# Mutating a nanobody against a DUF3303 domain

The surface covered by this nanobody was a mostly helical face of a DUF3303 domain-containing protein from a Verrucomicrobiales bacterium. It mixed aromatic and aliphatic side chains with several acidic ones.

Target sequence: MLFQVTWQLHEGFNHDVIRHFAAMTPEEDEALMGDNLKLVGRWHDMVNGSGVAIFETDDIKAITAYAMGWNQFMDLDISPVVDDETGREIGRNLPAEEEVEG

Starting nanobody: QVQLVESGGGLVQAGGSLRLSCAASGFTSSLWILWWYRQAPGKEREWVAAIQSVYGGTWYADSVKGRFTISRDNAKNTVYLQMNSLKPEDTAVYYCNVQPIDDEYRFGRYWGQGTQVTVSA

Computed backbone of the complex, before any changes:
């Protein structure tokens, strides 16, 4: 399953959290995600102290635990999302519009 | 000032156990990640286990999963690495490392001096 995470760093912690992330190696970042959470992509809005990431997991506990490690210093929003193929399948199965009889 | 002191290393036969300690002092951050790293002669330093202070569980490299356990004692400000079923390839200098986030500007990476673990065949 795919999950979108957006975050906003709390006021007063912007540079501290950014410096902490910069000092973390990619291997360390991956290790903290564990075996059950895969990062698909992550983009940083450095000026605003915010960003967005897409994760893949079949275990809601994995993404929740990862986010709980950070939520003292930022607000996070986790939303289930779908890829293009799934979105098209859902759209094709929407009910047809009914004709209005006059 | 942040100080980390490792202890508990030594010589052990394959299949044996050791418990390493990392005593920490000099930082007040409520959020930190502590890593155990190891470096064998002629190899790059590699992480083996990690523990996070807040909601962070514990994490293990594949090579040690099921054999090593990381834990902490907040009253003693100490993190432990219990190493069971040791193999000769676990021979290395083991280092602890902490990365605190602290708005008192005491952030960064802090390393201990290391403790030698030698596992004989």
């Amino acid at each position: 399953m795919l999950f979108q995470v957006t975050w906003q760093l709390h006021e007063g912690f912007n540079h501290d959290v950014i410096r902490h992330f910069a000092a973390m190696t990619p291997e360390e970042d991956e290790a903290l995600m564990g075996d059950n959470l895969k990062l698909v992509g992550r983009w940083h809005d450095m000026v605003n102290g915010s960003g967005v990431a897409i994760f893949e997991t079949d275990d809601i506990k994995a993404i929740t635990a990862y986010a709980m490690g950070w939520n003292q210093f930022m607000d996070l929003d986790i939303s289930p999302v779908v890829d293009d193929e799934t979105g098209r399948e859902i759209g094709r199965n929407l009910p047809a519009e009914e004709e209005v009889e006059g | 000032q942040v100080q980390l002191v490792e202890s508990g290393g030594g010589l052990v036969q394959a299949g044996g156990s050791l418990r390493l300690s990392c005593a920490a002092s000099g930082f007040t951050s409520s959020l930190w990640i502590l890593w155990w790293y190891r470096q064998a002669p002629g190899k790059e330093r590699e992480w083996v286990a990690a523990i996070q202070s807040v909601y962070g569980g514990t994490w293990y490299a594949d090579s040690v999963k099921g054999r090593f356990t990381i834990s902490r004692d907040n009253a003693k400000n100490t993190v432990y690495l219990q190493m069971n079923s040791l193999k000769p390839e676990d021979t290395a200098v083991y280092y602890c490392n902490v990365q605190p986030i602290d708005d008192e500007y005491r952030f960064g990476r802090y390393w201990g001096q290391g403790t030698q673990v030698t596992v004989s065949a």

All structures and outcomes described here were predicted, and none was measured. Residues are numbered sequentially along each chain, without an antibody numbering scheme. Each mutant was built from and compared with the parent, meaning the best design up to that point. The first parent, the starting nanobody, could not be placed reliably on the target.

## L31I and I101V

Our model suggested that L31I in CDR1 and I101V in CDR3 together hindered recognition of the target. Both mutations kept an aliphatic side chain, one moving its branch point and the other losing a carbon. Neither parent nor mutant had a reliable pose, so contacts could not explain the result.

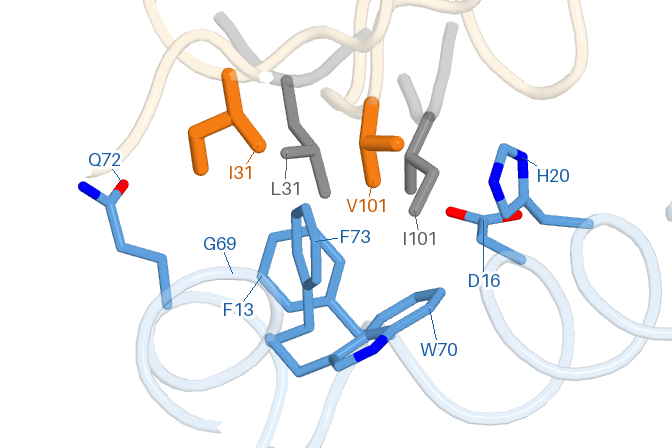
L31I and I101V near target F13, D16, H20 and F73, with old side chains in gray, new ones in orange and target residues in blue. Throughout, dashed lines are the polar contacts of just the one model drawn; the text counts only contacts that most of the models share.

## I101L and R109I

The predicted consequence of I101L and R109I was weakened binding. This mutant reshaped a hydrophobic side chain in CDR3 and removed a positive charge from the same loop. Its placement remained uncertain, and the parent was kept.

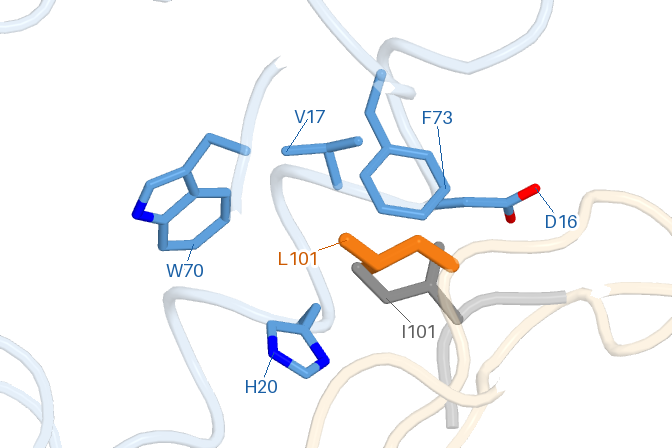
I101L near target D16, V17, H20 and F73.

## Q52G, Y55H and P100E

Computed affinity after Q52G, Y55H and P100E stood below that of the parent. CDR2 lost a polar side chain and received a smaller ring, while CDR3 traded a rigid proline for an acid. No trustworthy interface emerged to show which mattered.

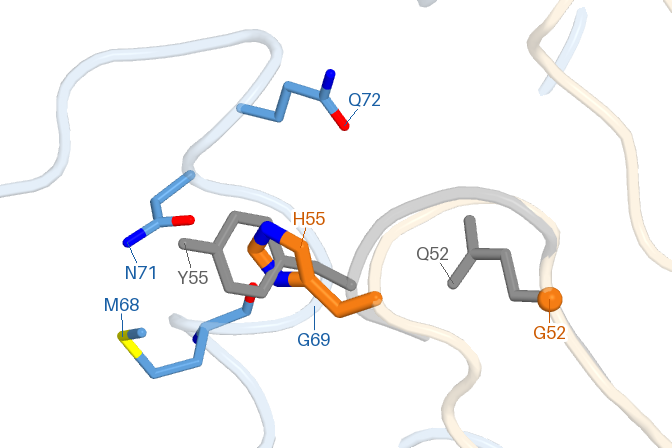
Q52G and Y55H near target M68, G69, N71 and Q72, with the old binder laid onto the new pose.

## D102T and D103E

The model indicated that D102T and D103E impaired recognition. These CDR3 mutations removed one negative charge and set its neighbor on a longer side chain. With the pose still unresolved, the cause was unclear.

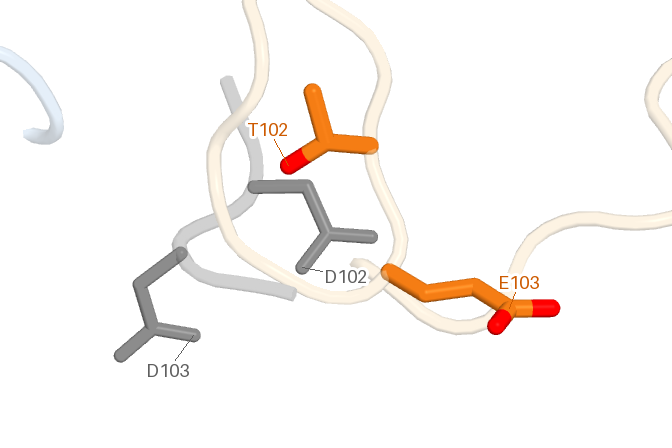
D102T and D103E, with the old binder laid onto the new pose and no target residue close enough to draw.

## W35Y and Y55G

Pairing W35Y with Y55G resulted in weaker predicted binding. The mutant had a smaller aromatic ring at the end of CDR1 and lacked one in CDR2. It found no dependable position on the target.

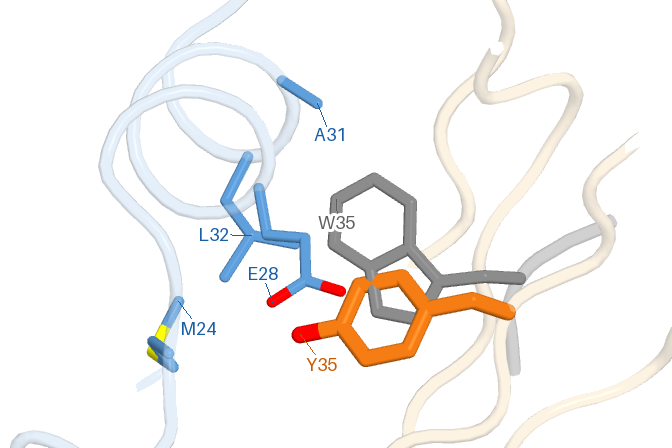
W35Y near target M24, E28, A31 and L32.

## W35Y and Y55I

With W35Y and Y55I, modelled affinity fell short of the parent's. Isoleucine supplied hydrophobic bulk that glycine had lacked, but the pose stayed uncertain. Since both mutants carried W35Y, neither isolated the role of binder position 55.

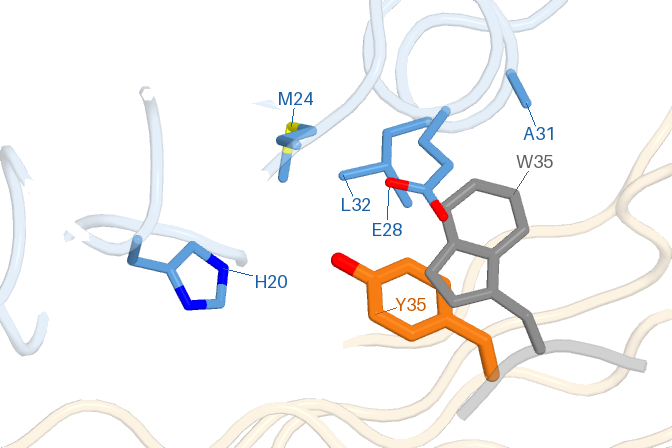
W35Y near target H20, M24, E28, A31 and L32.

## A50S, P100L and D103Q

Our model suggested that A50S, P100L and D103Q reduced recognition. They added a hydroxyl to CDR2 and removed a proline and a negative charge from CDR3. There were again no reliable contacts to interpret, and the starting nanobody remained the parent.

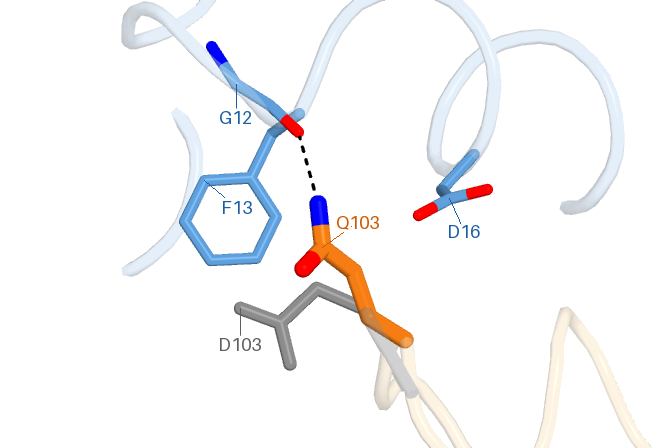
D103Q near target G12, F13 and D16.

## V54N, G57R and P100T

The predicted consequence of V54N, G57R and P100T was strengthened binding, and a well-defined pose appeared. In CDR2, N54 hydrogen-bonded to the backbone of target M68 and G69 and rested against G69, Q72 and F73. Binder R57 lay against target A65 and hydrogen-bonded to its backbone. T100 in CDR3 made no lasting contact.

Asparagine and arginine can donate side-chain hydrogen bonds, which valine and glycine cannot, so they may have helped anchor CDR2. Replacing proline could also have reshaped CDR3, leaving the credit undivided. All three mutations were carried forward.

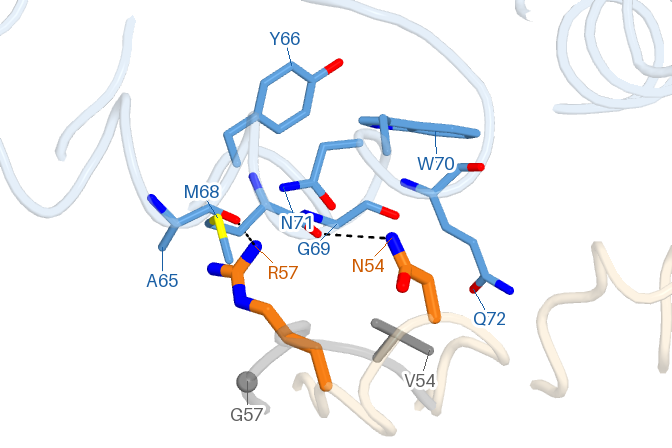
V54N and G57R near target A65, M68, G69 and Q72.

## Y55A, I101A and R109I

Expected affinity after Y55A, I101A and R109I was lower than the new parent's. In that parent, Y55 had touched target M68 and hydrogen-bonded to N71, I101 had leaned on target D16, and R109 had formed a salt bridge with target E28. The mutant no longer had a reliable pose. Trimming two side chains and removing a complementary charge probably withdrew too much support at once.

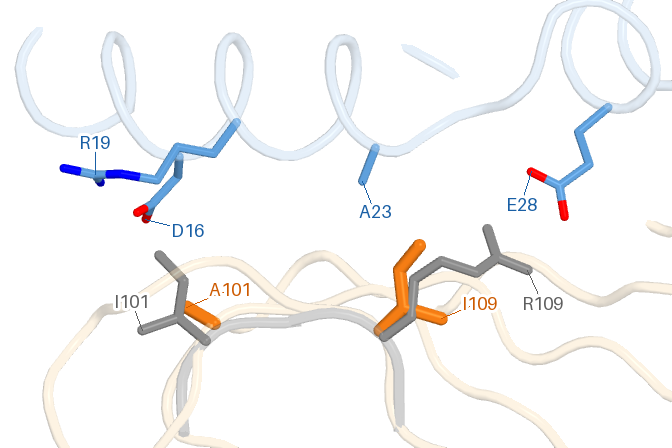
R109I and I101A near target D16, R19, A23 and E28, with the mutant laid onto the parent's pose.

## Q99S and Y105N

The model suggested that Q99S and Y105N, both in CDR3, greatly enhanced recognition. Binder Q99 had packed against target H20 and A23 and hydrogen-bonded to E28, whereas the shorter serine only grazed H20. Position 105 had no persistent contact before or after. Meanwhile, binder R109 gained contact with target A23.

The smaller residues may have let CDR3 settle more comfortably, but the contacts did not account for so large a gain. Both mutations passed into the parent.

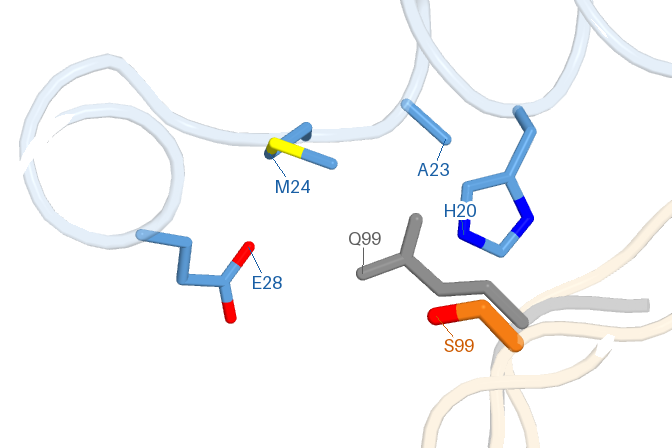
Q99S near target H20, A23, M24 and E28.

## L31G and R57K

L31G and R57K brought sharply weakened binding in the prediction, and the pose became unreliable. Binder L31 had packed against target D16, V17 and F73, contacts that glycine has no side chain to make. Lysine kept the charge of R57 but not the guanidinium group, which had probably supplied the hydrogen bond to the backbone of target A65. Either loss could have contributed, and neither mutation was kept.

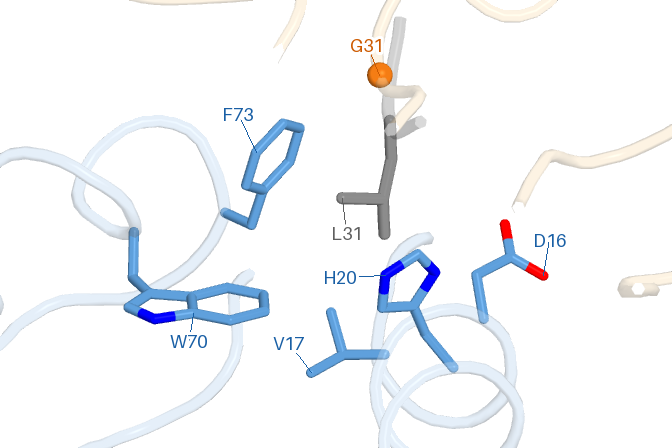
L31G near target D16, V17, H20 and F73, with the mutant laid onto the parent's pose.

## Q52T, N54F and Y55V

Computed affinity after Q52T, N54F and Y55V stood below the parent's. Binder Q52 had touched target G69 and hydrogen-bonded to its backbone, while T52 only brushed target L32. F54 packed against target G69, W70 and F73 but gave up the backbone hydrogen bonds of N54. V55 kept the contact with target M68 and added G69.

Elsewhere, binder W59 reached target A31 and R57 lost its hydrogen bond. The new packing apparently did not repay the polar contacts lost across CDR2.

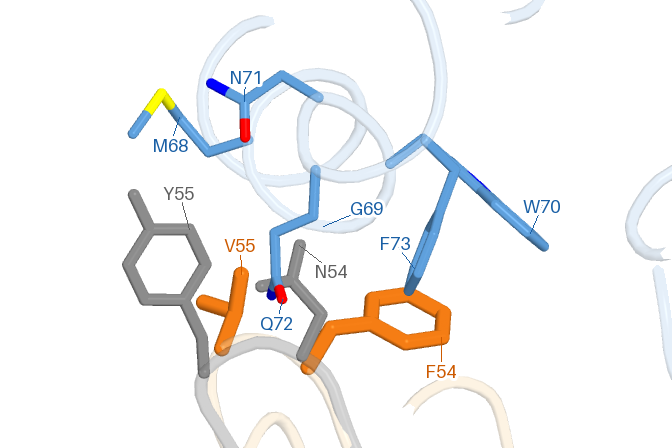
N54F and Y55V near target M68, G69, W70 and F73.

## L31Y and G56D

Our model suggested that L31Y and G56D enhanced recognition. Where leucine had touched target D16, V17 and F73, tyrosine packed against H20 and F73 and hydrogen-bonded to H20. Position 56 in CDR2 made no stable contact as either glycine or aspartate.

Binder I101 gained packing with target V17 and F73, and Y55 with target A65. In exchange, Q52 lost its hydrogen bond to target G69, and N54 lost its bond to M68 and its packing on G69. A ring bearing a hydroxyl plausibly suited the neighboring histidine and phenylalanine, although an indirect effect of D56 could not be excluded. This mutant became the parent.

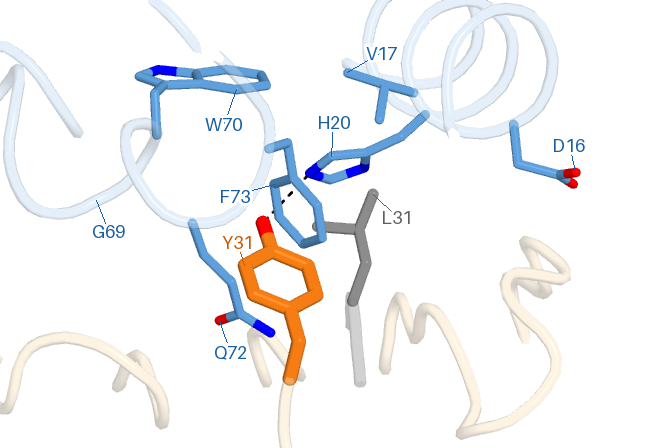
L31Y near target D16, V17, H20 and F73.

## W35R, Y55L and R106K

The predicted consequence of W35R, Y55L and R106K was much weaker binding, with no dependable pose. Binder W35 had covered target E28, A31 and L32, Y55 had rested on target A65 and M68, and R106 in CDR3 had only skimmed target D16. Arginine might seem a good partner for E28, but it was probably a poor substitute for a broad ring against alanine and leucine. The accompanying mutations kept that explanation tentative.

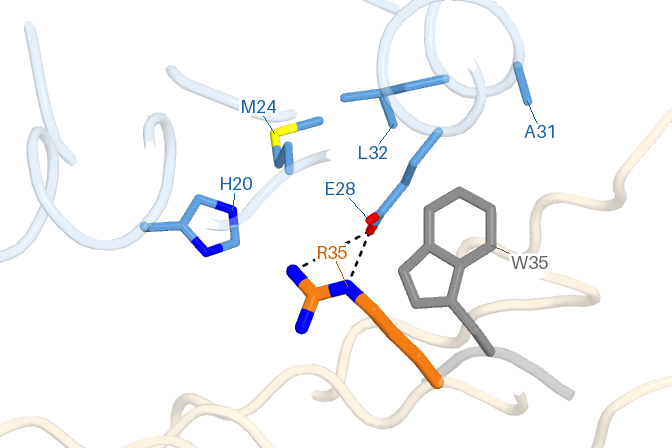
W35R near target M24, E28, A31 and L32.

## I101P and F107W

Modelled affinity after I101P and F107W lay far below the parent's. Binder I101 had nestled among target F13, V17, H20 and F73, whereas proline held no consistent contact. Also in CDR3, F107 had packed against target D16, R19, H20 and A23, with a hydrogen bond from its backbone to D16. W107 touched D16, H20 and F73 and bonded to the backbone of D16, but left R19 and A23.

Binder Y31 also lost its packing on target H20, and N54 its bond to target G69. A rigid proline and a larger ring may together have disturbed the fit well beyond CDR3.

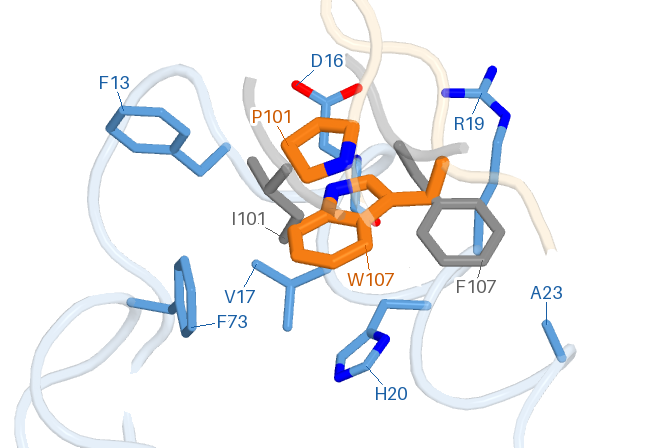
I101P and F107W near target F13, D16, V17, H20 and F73.

## Y31F, Y55L and I101V

The model suggested that Y31F, Y55L and I101V severely hindered recognition. Binder F31 still packed against target H20 and F73 and added W70, but without a hydroxyl it lost the hydrogen bond to H20. L55 retained target M68 and let go of A65, while V101 sustained none of the isoleucine's contacts. Binder Q52 regained its bond to the backbone of target G69, which evidently did not compensate. Three conservative-looking mutations had each shed an interaction, and the parent stayed.

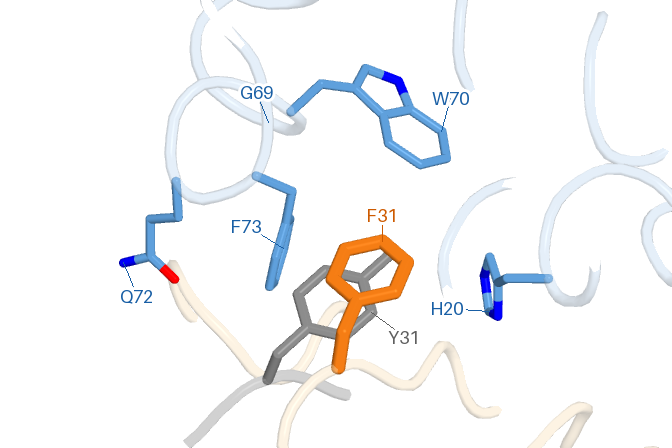
Y31F near target H20, W70 and F73.

## The final design

The best design carried L31Y, V54N, G56D, G57R, Q99S, P100T and Y105N. Its predicted binding was far better than that of the start, and its interface was modelled with confidence.

Final nanobody: QVQLVESGGGLVQAGGSLRLSCAASGFTSSYWILWWYRQAPGKEREWVAAIQSNYDRTWYADSVKGRFTISRDNAKNTVYLQMNSLKPEDTAVYYCNVSTIDDENRFGRYWGQGTQVTVSA

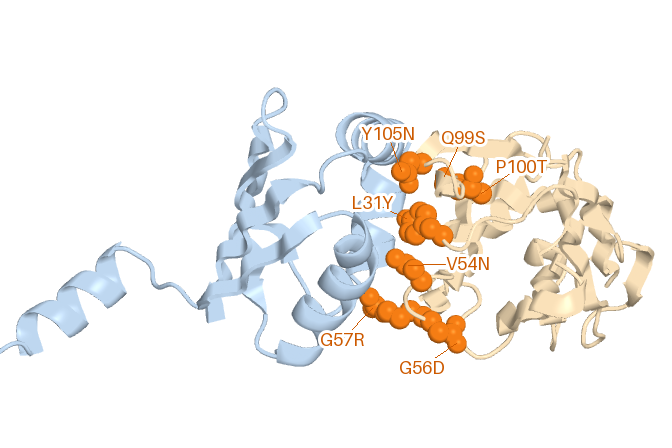
The final complex, with the target in pale blue, the binder in pale orange and side chains that differ from the start as orange spheres.

## What the predictions favored

Around target F13, V17, H20 and F73, the predictions favored isoleucine at binder position 101 and tyrosine at 31, whose hydroxyl could bond to H20. Binder F107 covered the adjoining surface from target D16 to A23, and N105 ultimately touched target F13.

Near target E28, A31 and L32, they favored aromatic packing with polar partners for the acid. Binder W35 and W59, with framework W47, supplied the packing, while framework Y37 hydrogen-bonded to E28 and R109 formed a salt bridge with it. At target D35, binder K65 provided a salt bridge, though binder D62 left a like charge nearby.

Along target A65 to Q72, the preferred CDR2 combined N54, hydrogen-bonded to Q72 and the backbone of G69, with packing from Y55 and R57. A small serine at binder position 99 also belonged to the favored combination.

The predictions argued against stripping the side chain from binder position 31, removing the charge at 109, or replacing W35, Y55 or I101, even with similar residues. Because mutations always came in groups, these preferences applied more firmly to combinations than to any single residue.